Biochemist: The target is 6-O-methylguanine-DNA methyltransferase from Saccharomycetales, possibly just one domain of it.

Target sequence: MNLDDEKKAFHYAVYDTVSRIPHGNVTTYGHIAYLIGRPQNSRQVGSSLKHLRYIRERLNQEGAGLGEVPWWRVVNSAGIISPRNFGEFEQATLLRGEGVVVSERHKMDLEQYGWFPDDVE

Starting nanobody, numbered sequentially along the chain: QVQLVESGGGLVQPGGRLRLSCAASGFTKRIIFMQWYRQSPGTERELVAAIFTRGGFADYGDSVKGRFTISRDNAKTTVYLEMNSLKPEDTATYYCSAWKPGGDYWGRGTQVTVSS

Structural biologist: Every structure and binding outcome here comes from computation rather than experiment.

Biochemist: Does G103P make the nanobody bind the target better?

Structural biologist: No, predicted binding is far worse. The binder's Gly103, in CDR3, only grazes the target's Gly37 and Pro39, yet with proline no reliable pose emerges. The loop may need a backbone shape that glycine allows and proline cannot adopt.

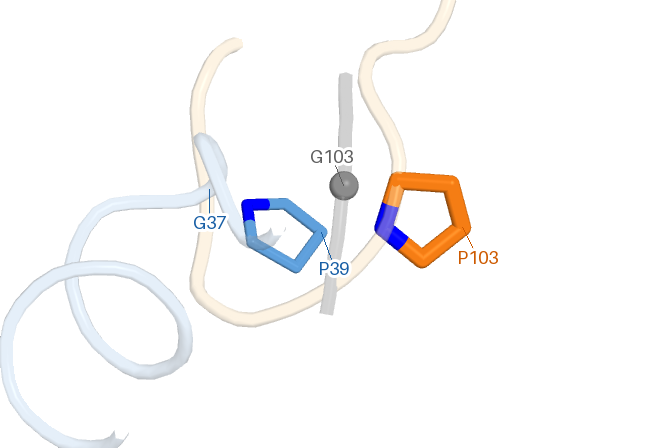
G103P overlaid on the earlier pose near Gly37 and Pro39, with the old residue gray, the new one orange and target residues blue. Only one of the repeated predictions is pictured each time, with dashes for its possible hydrogen bonds; the text follows the consensus of the predictions, so the two can differ.

Biochemist: Does G102Q strengthen or weaken the complex?

Structural biologist: It weakens it greatly in the prediction. The binder's Gly102 makes a backbone-to-backbone hydrogen bond with the target's Tyr34, while the glutamine variant has no dependable pose. Such a close approach probably leaves little room for a side chain.

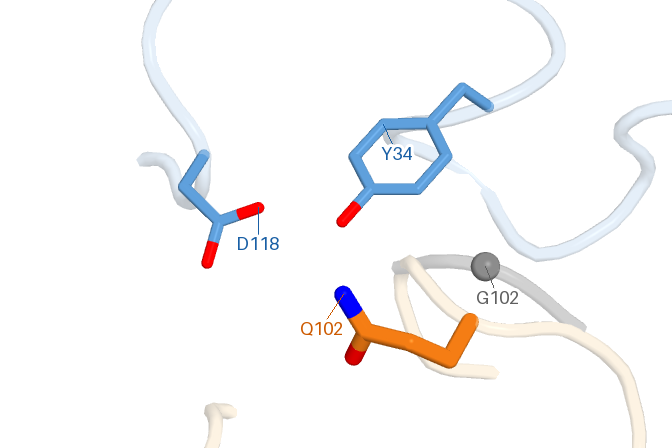
G102Q overlaid on the earlier pose, with the target's Tyr34 and Asp118.

Biochemist: What's the verdict on W99E: tighter, looser or the same?

Structural biologist: Looser, as modelled. Trp99 in CDR3 rests against the target's Ala9, Phe10 and Arg38, and glutamate leaves the pose uncertain. Even with an arginine nearby, this partly nonpolar patch seems a poor place for a negative charge.

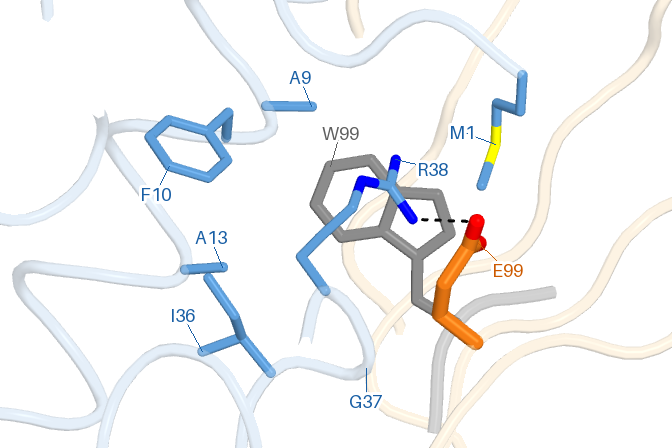
W99E among target residues including Ala9, Phe10 and Arg38.

Biochemist: Could F57Y weaken the interaction?

Structural biologist: Unlikely; predicted binding stays similar. Phe57 in CDR2 lies against the target's Tyr12, Glu62, Gly63 and Ala64. Tyrosine keeps the packing on Tyr12 and Ala64, which apparently suffices, but its hydroxyl finds no hydrogen bond to the target. The starting design remains the template.

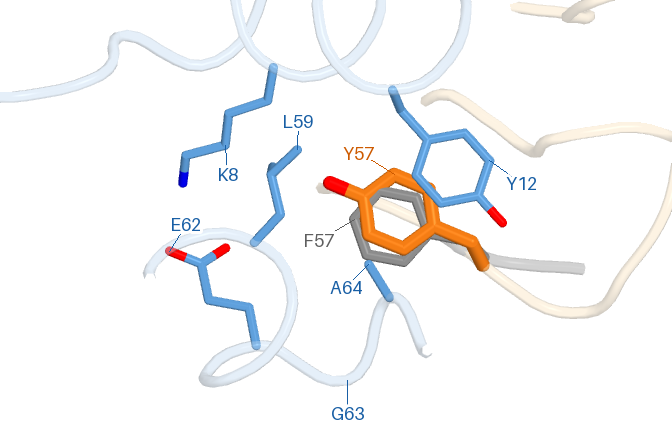
F57Y beside target residues including Tyr12, Glu62, Gly63 and Ala64.

Biochemist: Does R30H+G55D improve binding?

Structural biologist: Yes, predicted binding goes up. In CDR1, His30 gives up arginine's salt bridge to the target's Glu121, but still packs there and keeps the backbone hydrogen bond to Asp119. In CDR2, Gly55 has no lasting target contact, whereas Asp55 hydrogen-bonds to the target's Tyr12. That bond could help, though this variant cannot separate the two swaps. Both enter the template.

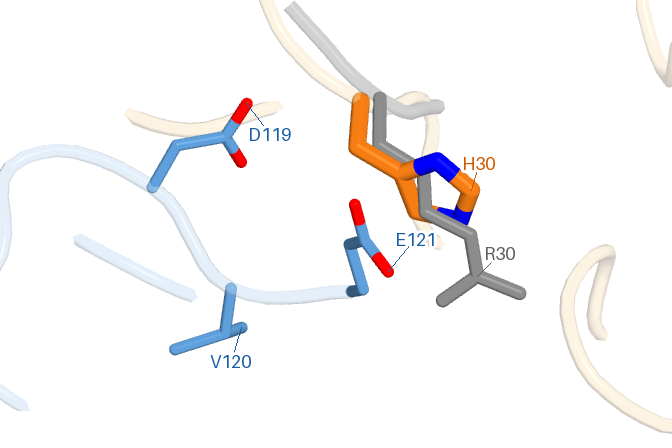
R30H beside the target's Asp119, Val120 and Glu121.

Biochemist: Does D104E strengthen or weaken the complex?

Structural biologist: Neither, by the prediction. Both acids form a salt bridge from CDR3 to the target's Arg38, so charge seems to matter more than length. The binder's His30 and Phe52 gain packing on the target's Asp119 and Ala13, respectively, without clear benefit. Asp104 stays.

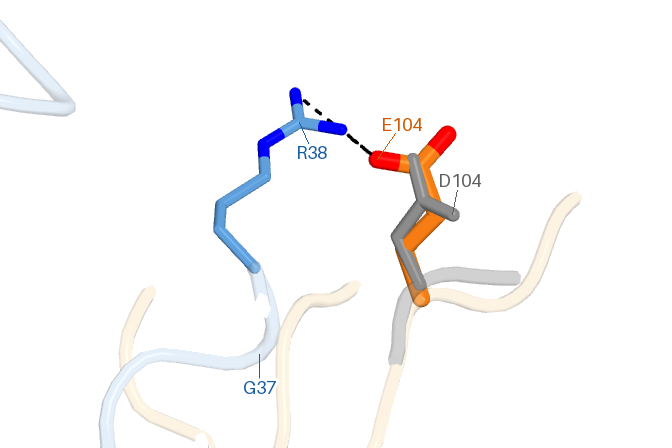
D104E beside the target's Gly37 and Arg38.

Biochemist: And K100Q: tighter, looser or the same?

Structural biologist: Tighter, in the model. Lysine and glutamine at this CDR3 position both just brush the target's stretch from Tyr34 to Gly37, so the contacts don't explain the gain. Gln100 joins the template.

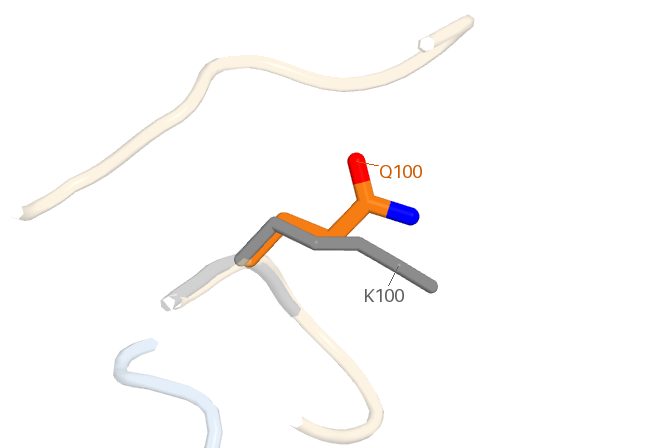
K100Q, with no target residue close enough to be drawn.

Biochemist: Could F33Y weaken the interaction?

Structural biologist: Unlikely; it is predicted to strengthen it. Either ring, in CDR1, packs on the target's helical Ala9, Tyr12 and Ala13. The new contacts appear elsewhere: the binder's His30 adds packing and a further hydrogen bond to the target's Asp119, and Asp55 now packs on Tyr12. Tyrosine may seat the neighbouring loops better, and it is carried forward.

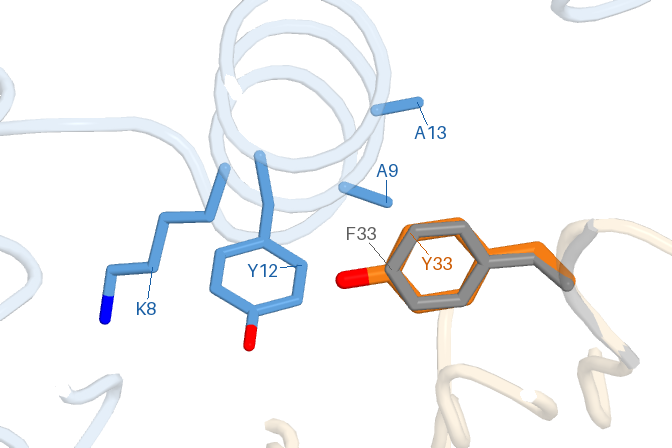
F33Y with the target's Lys8, Ala9, Tyr12 and Ala13.

Biochemist: Does going back with H30R improve binding?

Structural biologist: No, predicted binding is far worse. Arginine still packs on the target's Glu121, but loses histidine's bonds and packing with Asp119 and sits near the like-charged Arg20. Its original salt bridge does not return. The binder's Asp55 also stops packing on the target's Tyr12, and a new backbone hydrogen bond from its Gly61 to the target's Asp5 fails to compensate. Compact histidine seems the better fit in this template.

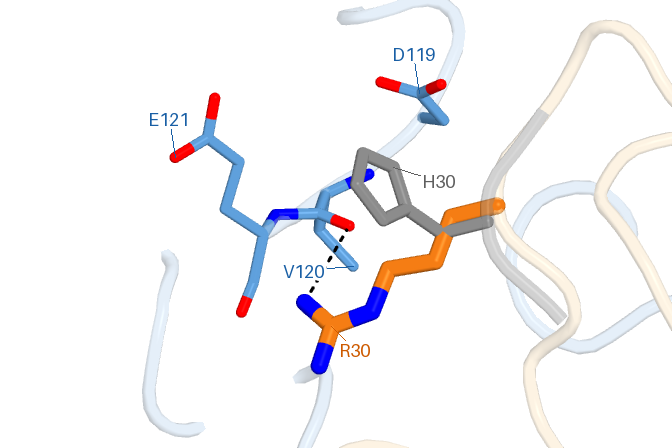
H30R beside the target's Asp119, Val120 and Glu121.

Biochemist: Does G102L strengthen or weaken the complex?

Structural biologist: It is predicted to weaken it severely. Glycine's backbone bond to the target's Tyr34 gives way to an unresolved pose. Nonpolar leucine fares like polar glutamine, which points to space or backbone shape as the constraint.

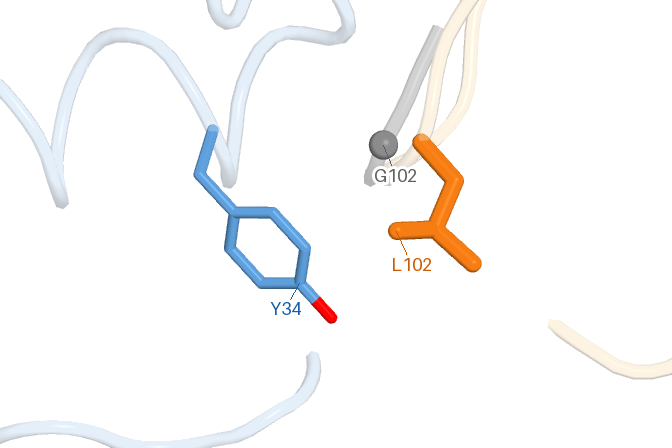
G102L next to the target's Tyr34.

Biochemist: Your verdict on G103W?

Structural biologist: Much looser, as modelled. Where glycine skims the target's Gly37 and Pro39, tryptophan yields no trustworthy pose. A lightly contacting glycine need not mark an empty pocket; a large ring may crowd the target or distort the loop.

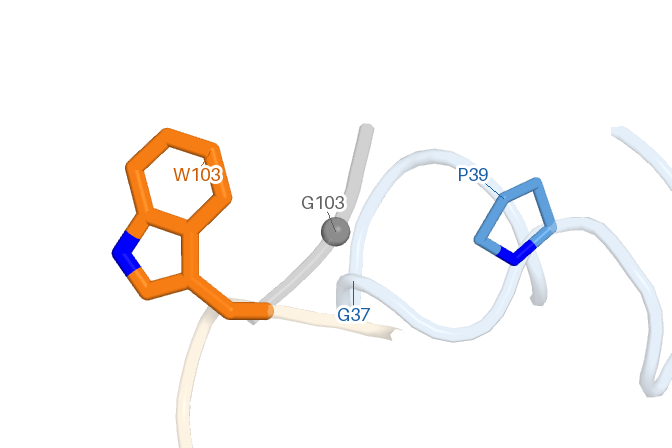
G103W near the target's Gly37 and Pro39.

Biochemist: Could W99I weaken the interaction?

Structural biologist: Unlikely; predicted binding is about the same. Isoleucine loses tryptophan's packing on the target's Ala9, Phe10 and Arg38, and only brushes Ile36 and Gly37. Other binder residues adjust: Tyr33 hydrogen-bonds to Arg38 and Phe52 packs on Ala9, while Tyr33 leaves Tyr12 and His30 loses part of its hold on Asp119. These changes may cancel out. The large ring looks dispensable, so glutamate's trouble was probably its charge. Trp99 stays.

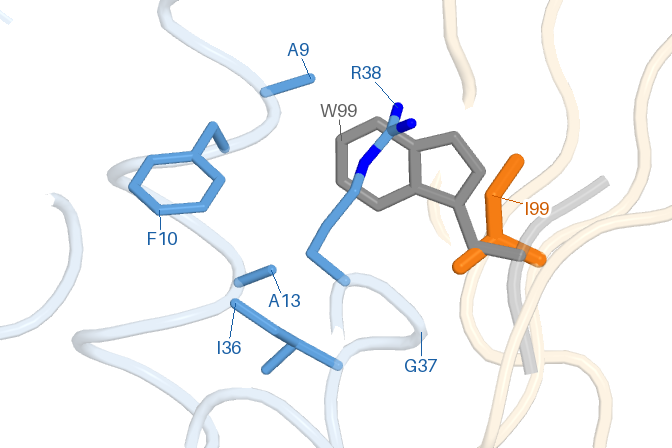
W99I among target residues including Ala9, Phe10, Ile36, Gly37 and Arg38.

Biochemist: Does F57K make the nanobody bind better?

Structural biologist: No, predicted binding drops sharply. The template's Phe57 covers the target's Tyr12, Gly63 and Ala64, and with lysine there is no convincing pose. Since tyrosine is tolerated, this surface seems to prefer a flat ring to a flexible, charged chain, despite the target's nearby Glu62.

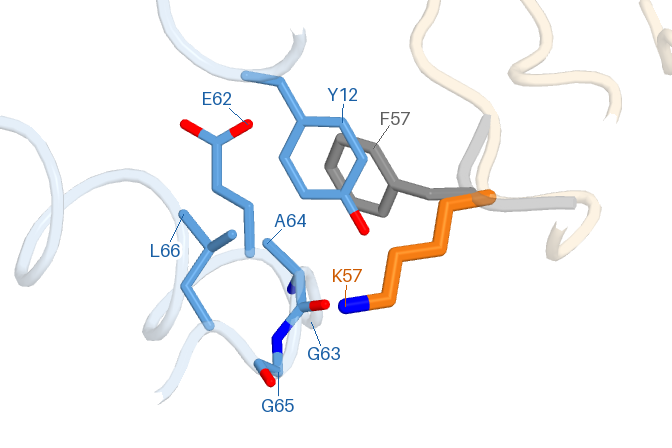
F57K overlaid on the earlier pose, near target residues including Tyr12, Glu62, Gly63 and Ala64.

Biochemist: Does D55H strengthen or weaken the complex?

Structural biologist: It weakens it greatly, according to the model. Histidine still packs on the target's Tyr12 but loses aspartate's hydrogen bond. That suggests contact alone is not enough here, and that a small, well-placed acceptor suits the tyrosine better.

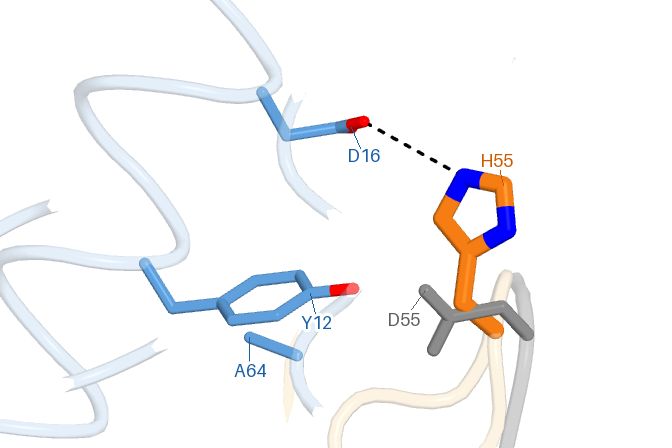
D55H with the target's Tyr12, Asp16 and Ala64.

Biochemist: Is G103E tighter, looser or the same?

Structural biologist: Far looser, in the prediction. Glutamate grazes the target's Gly37 but no longer Pro39, the binder shifts position, and its Asp55 loses packing on the target's Tyr12. Three very different replacements have now fared badly, so glycine's small size or backbone freedom is probably what counts.

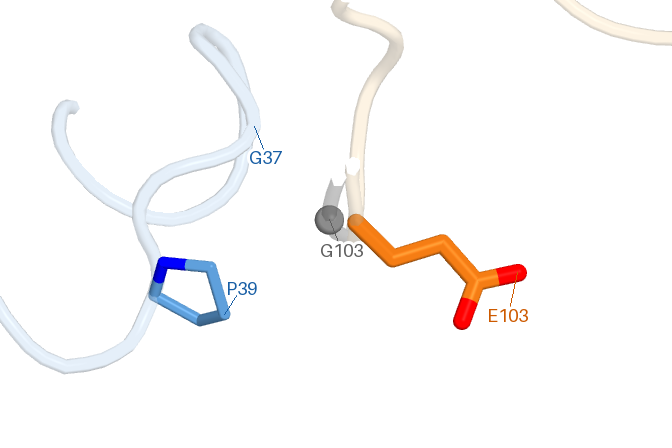
G103E near the target's Gly37 and Pro39.

Biochemist: Could P101K+D104R weaken the interaction?

Structural biologist: Yes, it likely weakens it a great deal, and no reliable pose is predicted. Pro101 in CDR3 normally packs on the target's Tyr34, Leu35 and Asp119, while Asp104 pairs with Arg38. Lysine replaces a rigid, nonpolar ring, and arginine puts a positive charge where Arg38 could repel it. Either swap, or both, could be responsible.

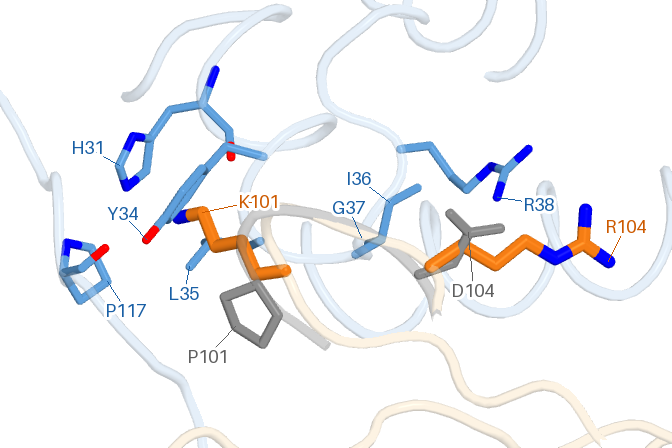
P101K+D104R overlaid on the earlier pose, near target residues including Tyr34, Leu35 and Arg38.

Biochemist: Does G102Y improve binding?

Structural biologist: No, predicted binding is much worse. One might picture the ring stacking on the target's Tyr34, but no credible pose replaces the one held by glycine's backbone bond. As with glutamine and leucine, the side chain itself seems to be the obstacle.

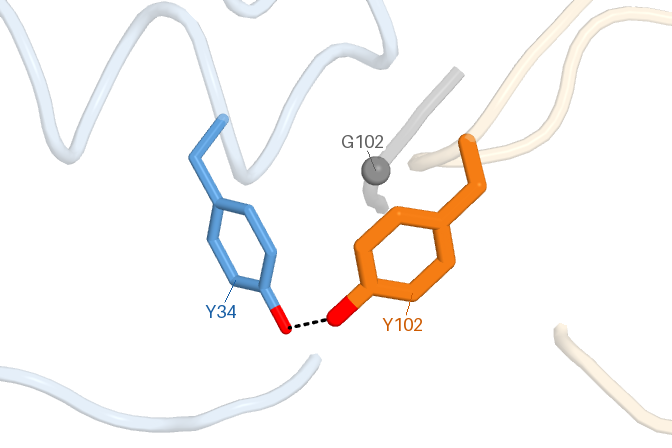
G102Y next to the target's Tyr34.

Biochemist: Does F57I+G102P strengthen or weaken the complex?

Structural biologist: It is predicted to weaken it drastically, leaving the pose undetermined. Isoleucine removes the ring that covers the target's Tyr12, Gly63 and Ala64. Proline restricts the backbone that bonds to the target's Tyr34, and has no amide hydrogen to donate. Given the other swaps at Gly102, proline alone might explain the loss, so we learn little about Ile57.

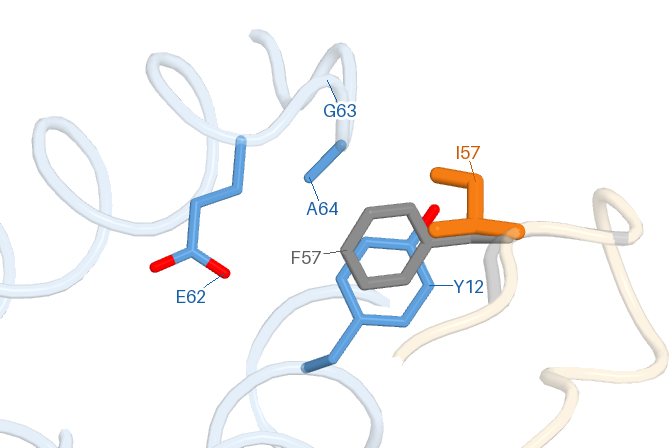
F57I overlaid on the earlier pose, with the target's Tyr12, Glu62, Gly63 and Ala64.

Biochemist: What's the verdict on W99Y+G103I?

Structural biologist: Far looser, as modelled, and the binder shifts. Tyr99 trades tryptophan's contacts for packing on the target's Ile36 and Gly37 and hydrogen bonds to the backbone of Tyr34 and Gly37. Ile103 lacks even glycine's light contact. The binder's Tyr33 and Asp59 gain bonds to the target's backbone at Ile36 and Lys8, and Phe52 packs on Ala9, but Lys29 loses its hold on the target's Tyr34, Asp118 and Asp119. New hydrogen bonds evidently need not mean a better interface. I suspect the loss of Gly103, though the swaps aren't separated.

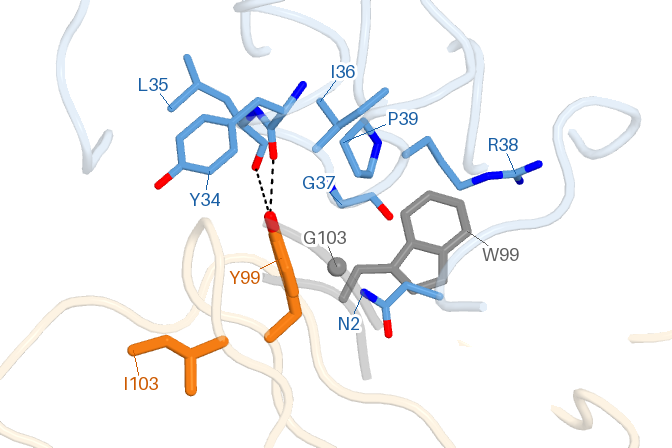
W99Y+G103I with target residues including Tyr34, Ile36, Gly37, Arg38 and Pro39.

Biochemist: Which design comes out best overall?

Structural biologist: The template carrying R30H+F33Y+G55D+K100Q. It is predicted to bind far better than the starting nanobody, with a confidently modelled interface.

Its sequence is: QVQLVESGGGLVQPGGRLRLSCAASGFTKHIIYMQWYRQSPGTERELVAAIFTRDGFADYGDSVKGRFTISRDNAKTTVYLEMNSLKPEDTATYYCSAWQPGGDYWGRGTQVTVSS

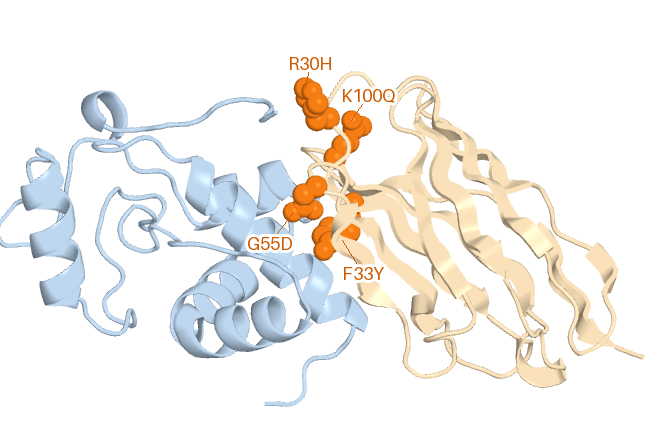
The final complex, with the target pale blue, the binder pale orange and the side chains that differ from the start as orange spheres.

Biochemist: So what does this target want from a binder?

Structural biologist: The predictions favor aromatic cover over the target's helical face around Ala9, Tyr12 and Ala13, supplied by the binder's Tyr33, Phe52 and Phe57. Position 57 accepts tyrosine but not lysine, and position 55 favors an aspartate that hydrogen-bonds to the target's Tyr12.

At the target's acidic tail, the models favor His30 against Asp119 and Glu121, with the binder's Lys29 bridging to Asp118. The binder's Arg54 and Asp59 pair with the target's Asp16 and Lys8, though these residues, like Lys29 and Phe52, are never varied.

In CDR3, the predictions favor tryptophan or isoleucine over glutamate at 99, glutamine over lysine at 100, and either acid at 104 facing the target's Arg38. Pro101 packs on the target's Tyr34 and Leu35 and is safest kept. Above all, they favor leaving Gly102 and Gly103 alone: every variant that replaces either one is predicted to bind far worse.